Substitutions in a minibinder against phosphocarrier protein HPr

We begin with a helical minibinder of 89 residues, which rests its third and fourth helices, and the loop between them, against the bacterial phosphocarrier protein HPr.

Here is the target: MAMAQREIELKNPSGLHARPASLFVAEANKFQSEIFLEAKGKRINAKSILGLLSLAIGQGTVIKIEAEGEDAEQAVTALCDLVASGFGE

And here is the starting design: SKSLEELLEEFKEKKEEYKADPNVTAQEAIDFLKEKVDESKDEDKELLGKIAEIAEKALRQPDGDKLTIMLIMQFFVNLLKKRIAARNQ

Structure prediction before any mutation:
Amino acid sequence: MAMAQREIELKNPSGLHARPASLFVAEANKFQSEIFLEAKGKRINAKSILGLLSLAIGQGTVIKIEAEGEDAEQAVTALCDLVASGFGE
Amino acid sequence: SKSLEELLEEFKEKKEEYKADPNVTAQEAIDFLKEKVDESKDEDKELLGKIAEIAEKALRQPDGDKLTIMLIMQFFVNLLKKRIAARNQ
């Protein structure tokens, strides 16, 4: 079973609110892997829009993205690339 | 008041309606969510209401859009399915 993880800092002004959160979840849903996000001492399902929004993750927060499944490495890479892109902000 | 099964079917139907509508607005989604919470049984109102409040906050952001609406609708479909399954165990 493949597993992957990476930590990354949110640098975009909105962090993971509304549209950035929606883009993150939509990207995560492209992959078969189970995907989790850790931040602020909590771990949530990265495919859950309301779980993600409930964390209120802002600019400067370091998040950890974890994936488990056949496409885990691809999932972590894609999500980290999305975060690094700044969500078009 | 409406059962979880009735609510689930209404959310599935509305989700498909919104999917087909290029002009759906965040306010329409907010109104629908509030209406369904009001129509739910007392035992479901606290959970559904708290989740609808989180959803409303996200939908009222300036960048809340159709993607956000669709992800929220899918979340409620999944939530209702899980709650029905748990009740039936």

On the binder's helix 3, I51 meets target L50 and A58 meets target L53. In the binder's loop, Q61 touches target A18, while D63 and D65 engage target R19. Along helix 4, binder L67, L71 and F75 cover a largely hydrophobic surface, and T68 hydrogen-bonds to target S22.

Every structure and effect I describe comes from computational prediction, with nothing measured. Substitutions are always in the binder, and each mutant is built on and compared with the best design so far, the baseline.

1. Take I51->L, where the isoleucine on helix 3 rests against target L50. This mutant should bind HPr far more avidly than the baseline. The leucine keeps that contact, and binder F76 now reaches target L50 too. Moving the side-chain branch away from the backbone probably lets the helices close more snugly around that target leucine. We carry L51 forward.

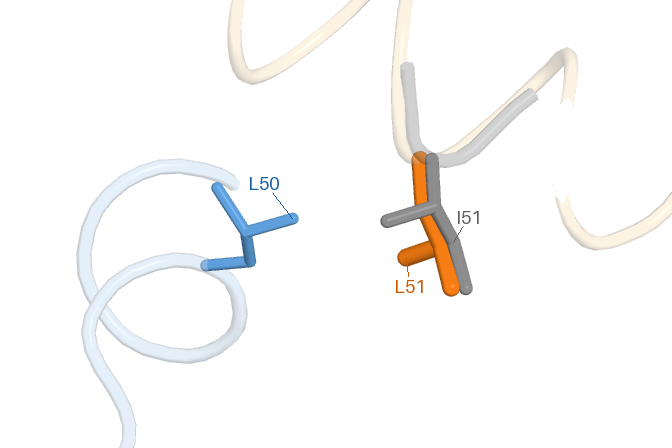
The I51->L substitution beside target L50, with the old side chain in gray, the new one in orange and the target in blue. Throughout, dashed lines are the polar contacts of just the one model drawn; a bond that most other predictions lack is treated as absent in the text.

2. On helix 4, L67 spans target S22, L23 and A26, and we make the change L67->I. The predicted outcome for binding is a steep decline. Isoleucine retains only target S22, and binder D63 loses its hydrogen bond to the backbone of target R19. This site seems to need leucine's reach, which its isomer cannot supply. L67 stays.

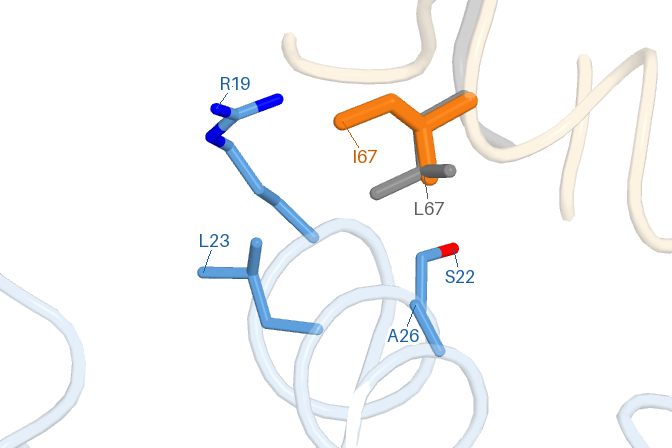
The L67->I substitution with target R19, S22, L23 and A26.

3. The F76->M mutant replaces the helix 4 ring lying against target L50. Compared with the baseline, its modelled binding is judged worse. Methionine only grazes that leucine, and binder A55 loses contact with it, although binder I72 gains it and binder F75 picks up target S48. A flexible chain presumably covers this spot less well than a broad ring, and we keep F76.

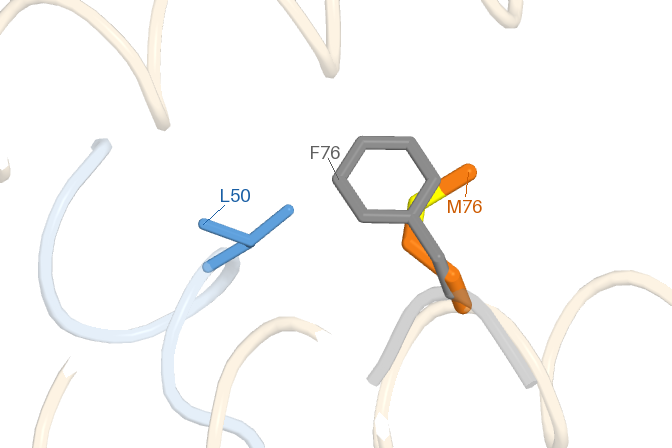
The F76->M substitution next to target L50.

4. Through I30->V we shorten a helix 2 residue that has no lasting contact with HPr, and the expected affinity falls. Valine makes no steady contact either, so the interface does not explain the result. The missing methyl group may help support the binder's own fold. I30 remains.

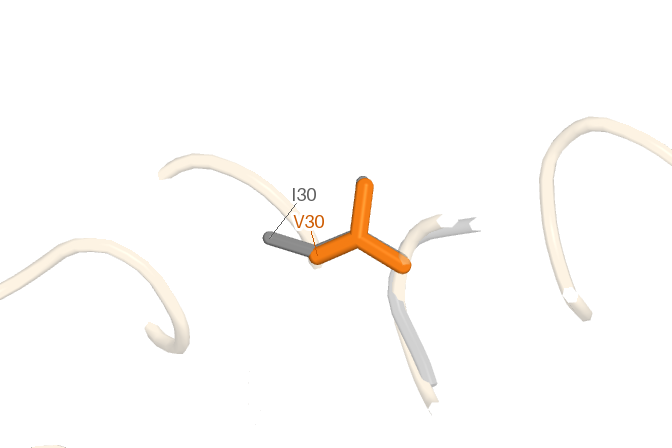
The I30->V substitution, with no target residue near enough to draw.

5. In D65->E/L71->F, we alter the aspartate that forms a salt bridge with target R19 and the leucine nestled among target S22, V25 and I49. In silico, affinity declines sharply relative to the baseline. Glutamate preserves the bridge, and phenylalanine keeps the leucine's partners while adding target A26. Crowding by the ring is plausible, but this pair alone cannot assign the cause. Neither substitution is kept.

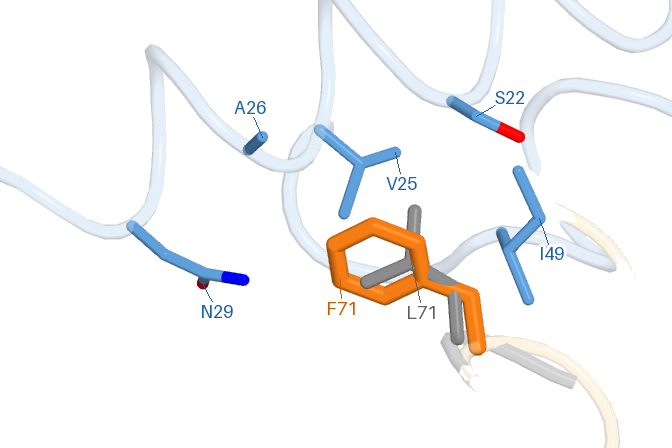
The L71->F substitution among target S22, V25, A26, N29 and I49.

6. Now consider I54->S, at a helix 3 isoleucine that leans on target L53. This mutant should bind much less avidly than the baseline. Serine gives up that contact and merely brushes target L50. Binder F76 also leaves target L50, and binder D63 loses its hydrogen bond to target R19. A small polar group likely leaves a gap in the hydrophobic face, so I54 stays.

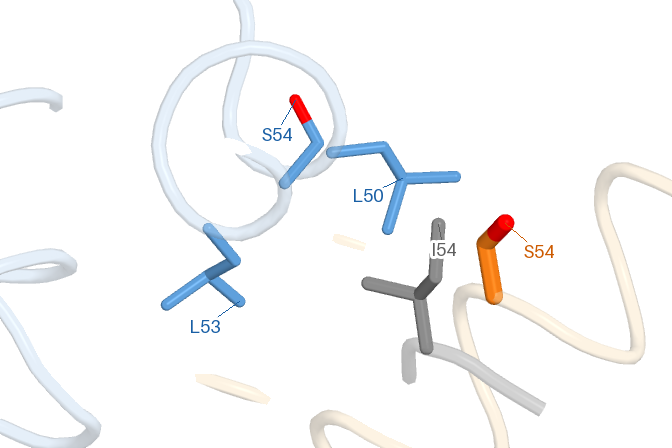
The I54->S substitution with target L50, L53 and S54.

7. We make the change L71->F by itself, at the helix 4 position touching target S22, V25 and I49. The computed outcome for binding is a large decline. The ring again adds target A26, but binder A55 and F76 both part from target L50. I infer that it is too bulky and props the surfaces apart, which could also account for mutant 5. We retain L71.

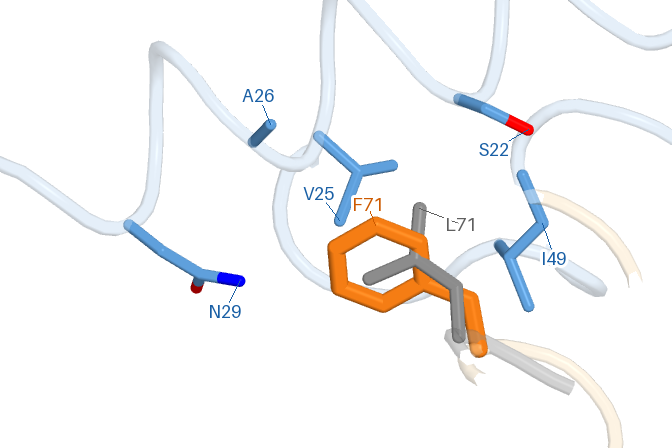
The single L71->F substitution with target S22, V25, A26, N29 and I49.

8. The F75->S mutant removes a helix 4 ring that contacts target L50. Its predicted binding is judged about equivalent to the baseline's. Serine still touches that leucine and hydrogen-bonds to the backbone of target I49. Meanwhile, binder A55 loses target L50, and binder D63 loses its hydrogen bond to target R19. The new polar contact may offset these losses, suggesting that the ring is dispensable. The baseline is unchanged.

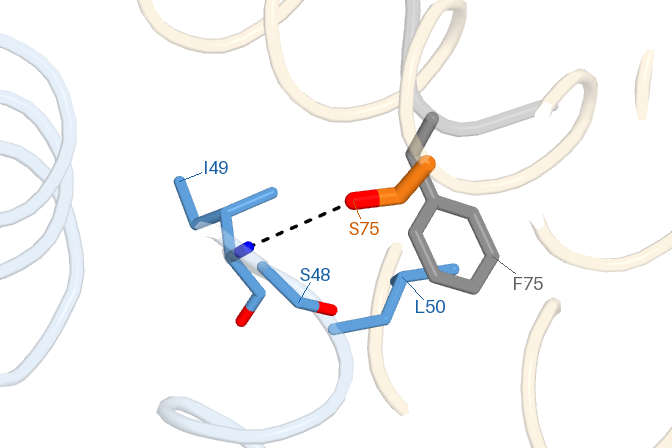
The F75->S substitution alongside target S48, I49 and L50.

9. Through G64->A we add a methyl group to a loop residue that just skims target A18, and the predicted affinity rises. Alanine itself still makes only glancing contact, but binder Q61 now hydrogen-bonds to the backbone of target A18, and binder D63 settles against that same residue. Being less flexible than glycine, alanine probably steadies the loop for its neighbours. A64 joins the baseline.

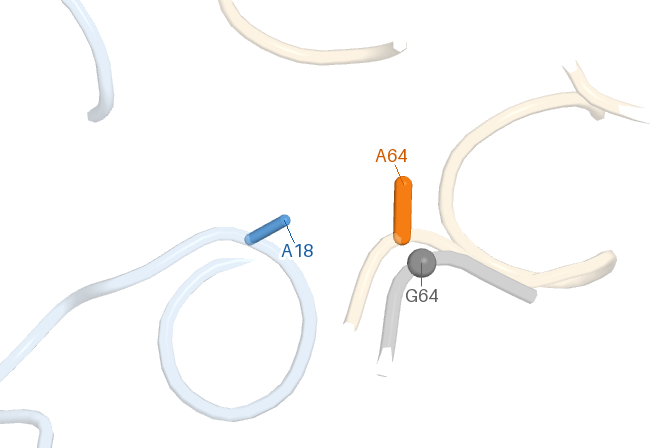
The G64->A substitution near target A18.

10. With A64->L, we enlarge that same side chain at its light contact with target A18. In silico, affinity drops far below the baseline's. Leucine finds no stable partner, the contacts just gained disappear, and binder D63 loses its hydrogen bond to target R19. The loop apparently has room for a methyl group but is displaced by something this large. We keep A64.

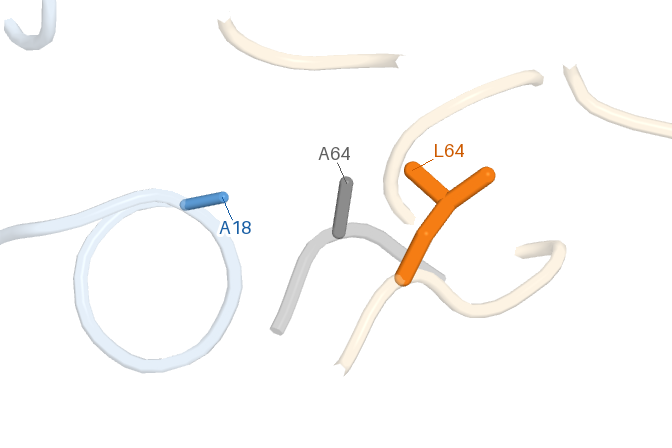
The A64->L substitution near target A18.

11. Next is A58->M/D63->N. The helix 3 alanine sits against target L53, while the loop aspartate touches target A18 and R19 and hydrogen-bonds to the latter's backbone. This mutant should bind far less avidly than the baseline. Its placement on HPr is too uncertain for us to read contacts. Methionine might overfill a tight space, or the lost charge might matter, but we cannot separate the two. Both are set aside.

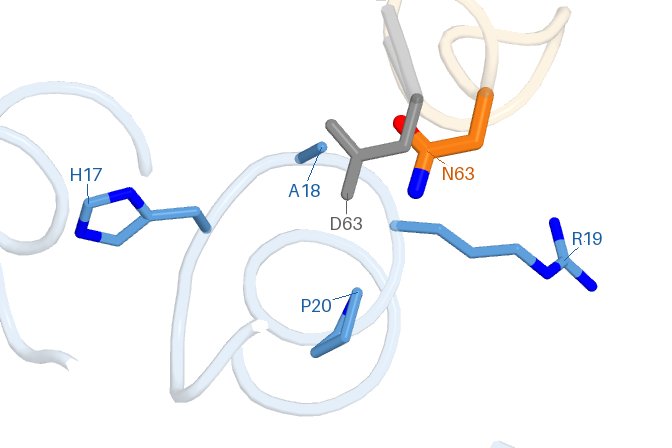
The D63->N substitution with target H17, A18, R19 and P20.

12. We make the change P22->E/P62->A, at two loop prolines with no consistent target contact. The expected outcome for binding is a decline. Neither replacement engages HPr, and binder D63 slips away from target A18. Proline restricts the backbone, so a looser interface loop is one possible cause, though either substitution could be responsible. Both prolines stay.

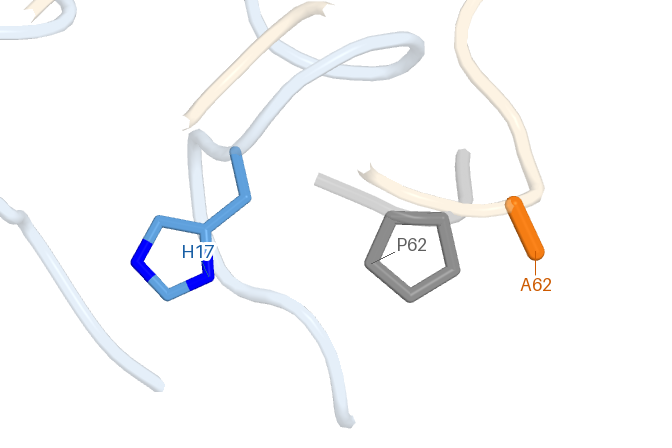
The P62->A substitution with target H17.

13. The D65->L/L67->S mutant replaces the salt-bridge partner of target R19 and the leucine covering target S22, L23 and A26. Its computed binding is judged much worse than the baseline's. L65 touches the arginine but cannot pair with its charge, and S67 scarcely reaches target S22. Binder D63 also loses target A18 and its hydrogen bond to target R19. Lost charge pairing and lost hydrophobic cover could each contribute, and we keep neither substitution.

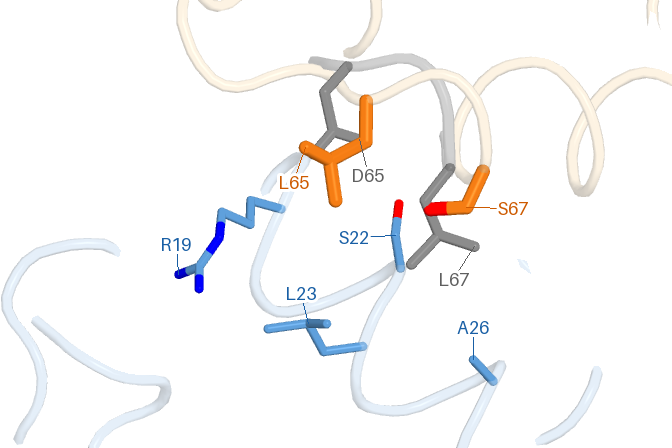
The D65->L/L67->S substitutions with target R19, S22, L23 and A26.

14. Binder Q61 lies against target H17 and A18, hydrogen-bonding to the latter's backbone, while binder F75 touches target L50. Through Q61->E/F75->D we modify both, and the modelled affinity rises. Glutamate keeps the glutamine's contacts. Aspartate sits against target S48 and L50, hydrogen-bonding to the serine and to the backbone of target I49 and L50. Elsewhere, binder I54 gains target L53, binder A55 loses target L50, and binder D63 loses target A18 and its hydrogen bond to target R19. Target I49 and L50 begin a helix, where exposed backbone NH groups suit a carboxylate. That is a likely reason for the gain, although neither substitution is tested alone. Both enter the baseline.

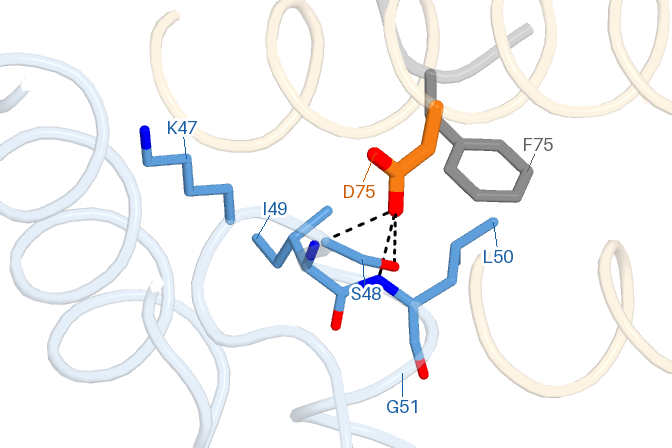
The F75->D substitution with target K47, S48, I49, L50 and G51.

15. In E61->H/D63->S, we replace the glutamate touching target H17 and A18 and the aspartate that rests on target R19, near the like charge of target E89. In silico, affinity declines relative to the baseline. Serine removes that charge and hydrogen-bonds to the backbone of target R19. Histidine still touches target A18, but loses the backbone bond there and the contact with target H17, while binder I54 loses target S54. These losses seem to outweigh any relief, and the pair is dropped.

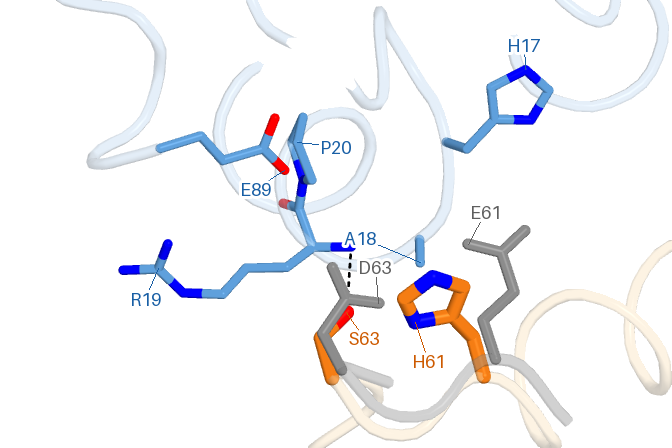
The E61->H/D63->S substitutions with target H17, A18, R19, P20 and E89.

16. Consider D65->E alone, lengthening the loop residue that pairs with target R19. This mutant should bind about as well as the baseline. Glutamate maintains the salt bridge and also lies along the arginine, so charge probably matters more here than length. This further points to L71->F as the trouble in mutant 5. D65 stays.

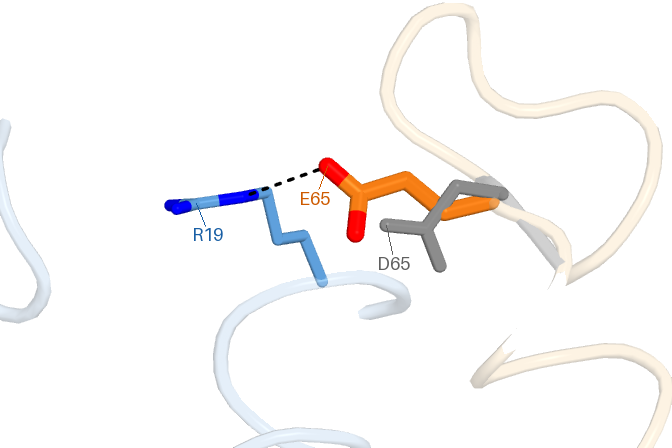
The D65->E substitution beside target R19.

The best design overall is mutant 14, which carries I51->L/Q61->E/G64->A/F75->D. It is predicted to bind far better than the start, with a confidently modelled interface.

Here is its sequence: SKSLEELLEEFKEKKEEYKADPNVTAQEAIDFLKEKVDESKDEDKELLGKLAEIAEKALREPDADKLTIMLIMQDFVNLLKKRIAARNQ

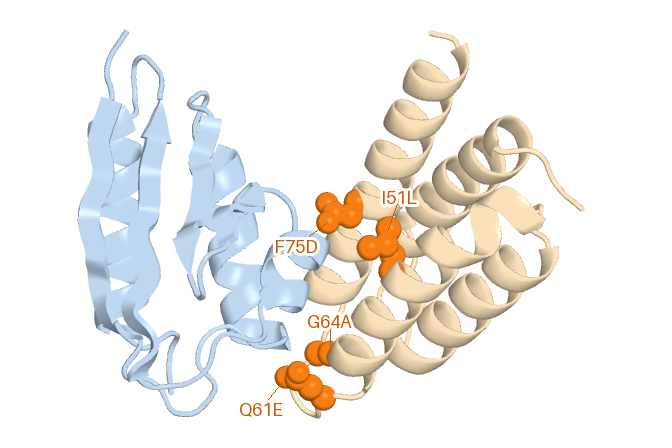
The whole final complex, with HPr in pale blue, the binder in pale orange and the side chains that differ from the start as orange spheres.

So what does HPr want from a binder? The predictions favor closely fitted hydrophobic side chains: binder L51 and F76 around target L50, binder I54 and A58 against target L53, and leucines at binder 67 and 71 beside target S22, to which binder T68 hydrogen-bonds. Around that core, they favor an acid of either length at binder 65 for target R19 and, tested as a pair, binder E61 and D75 for the backbone where target helices begin. Alanine suits the binder's loop at 64.

The predictions argue against isoleucine at binder 67, a ring at 71, serine at 54, a bulky residue at 64 and methionine at 76. They also favor leaving binder I30 and the P22 and P62 pair alone, even though none of these holds a steady contact with the target.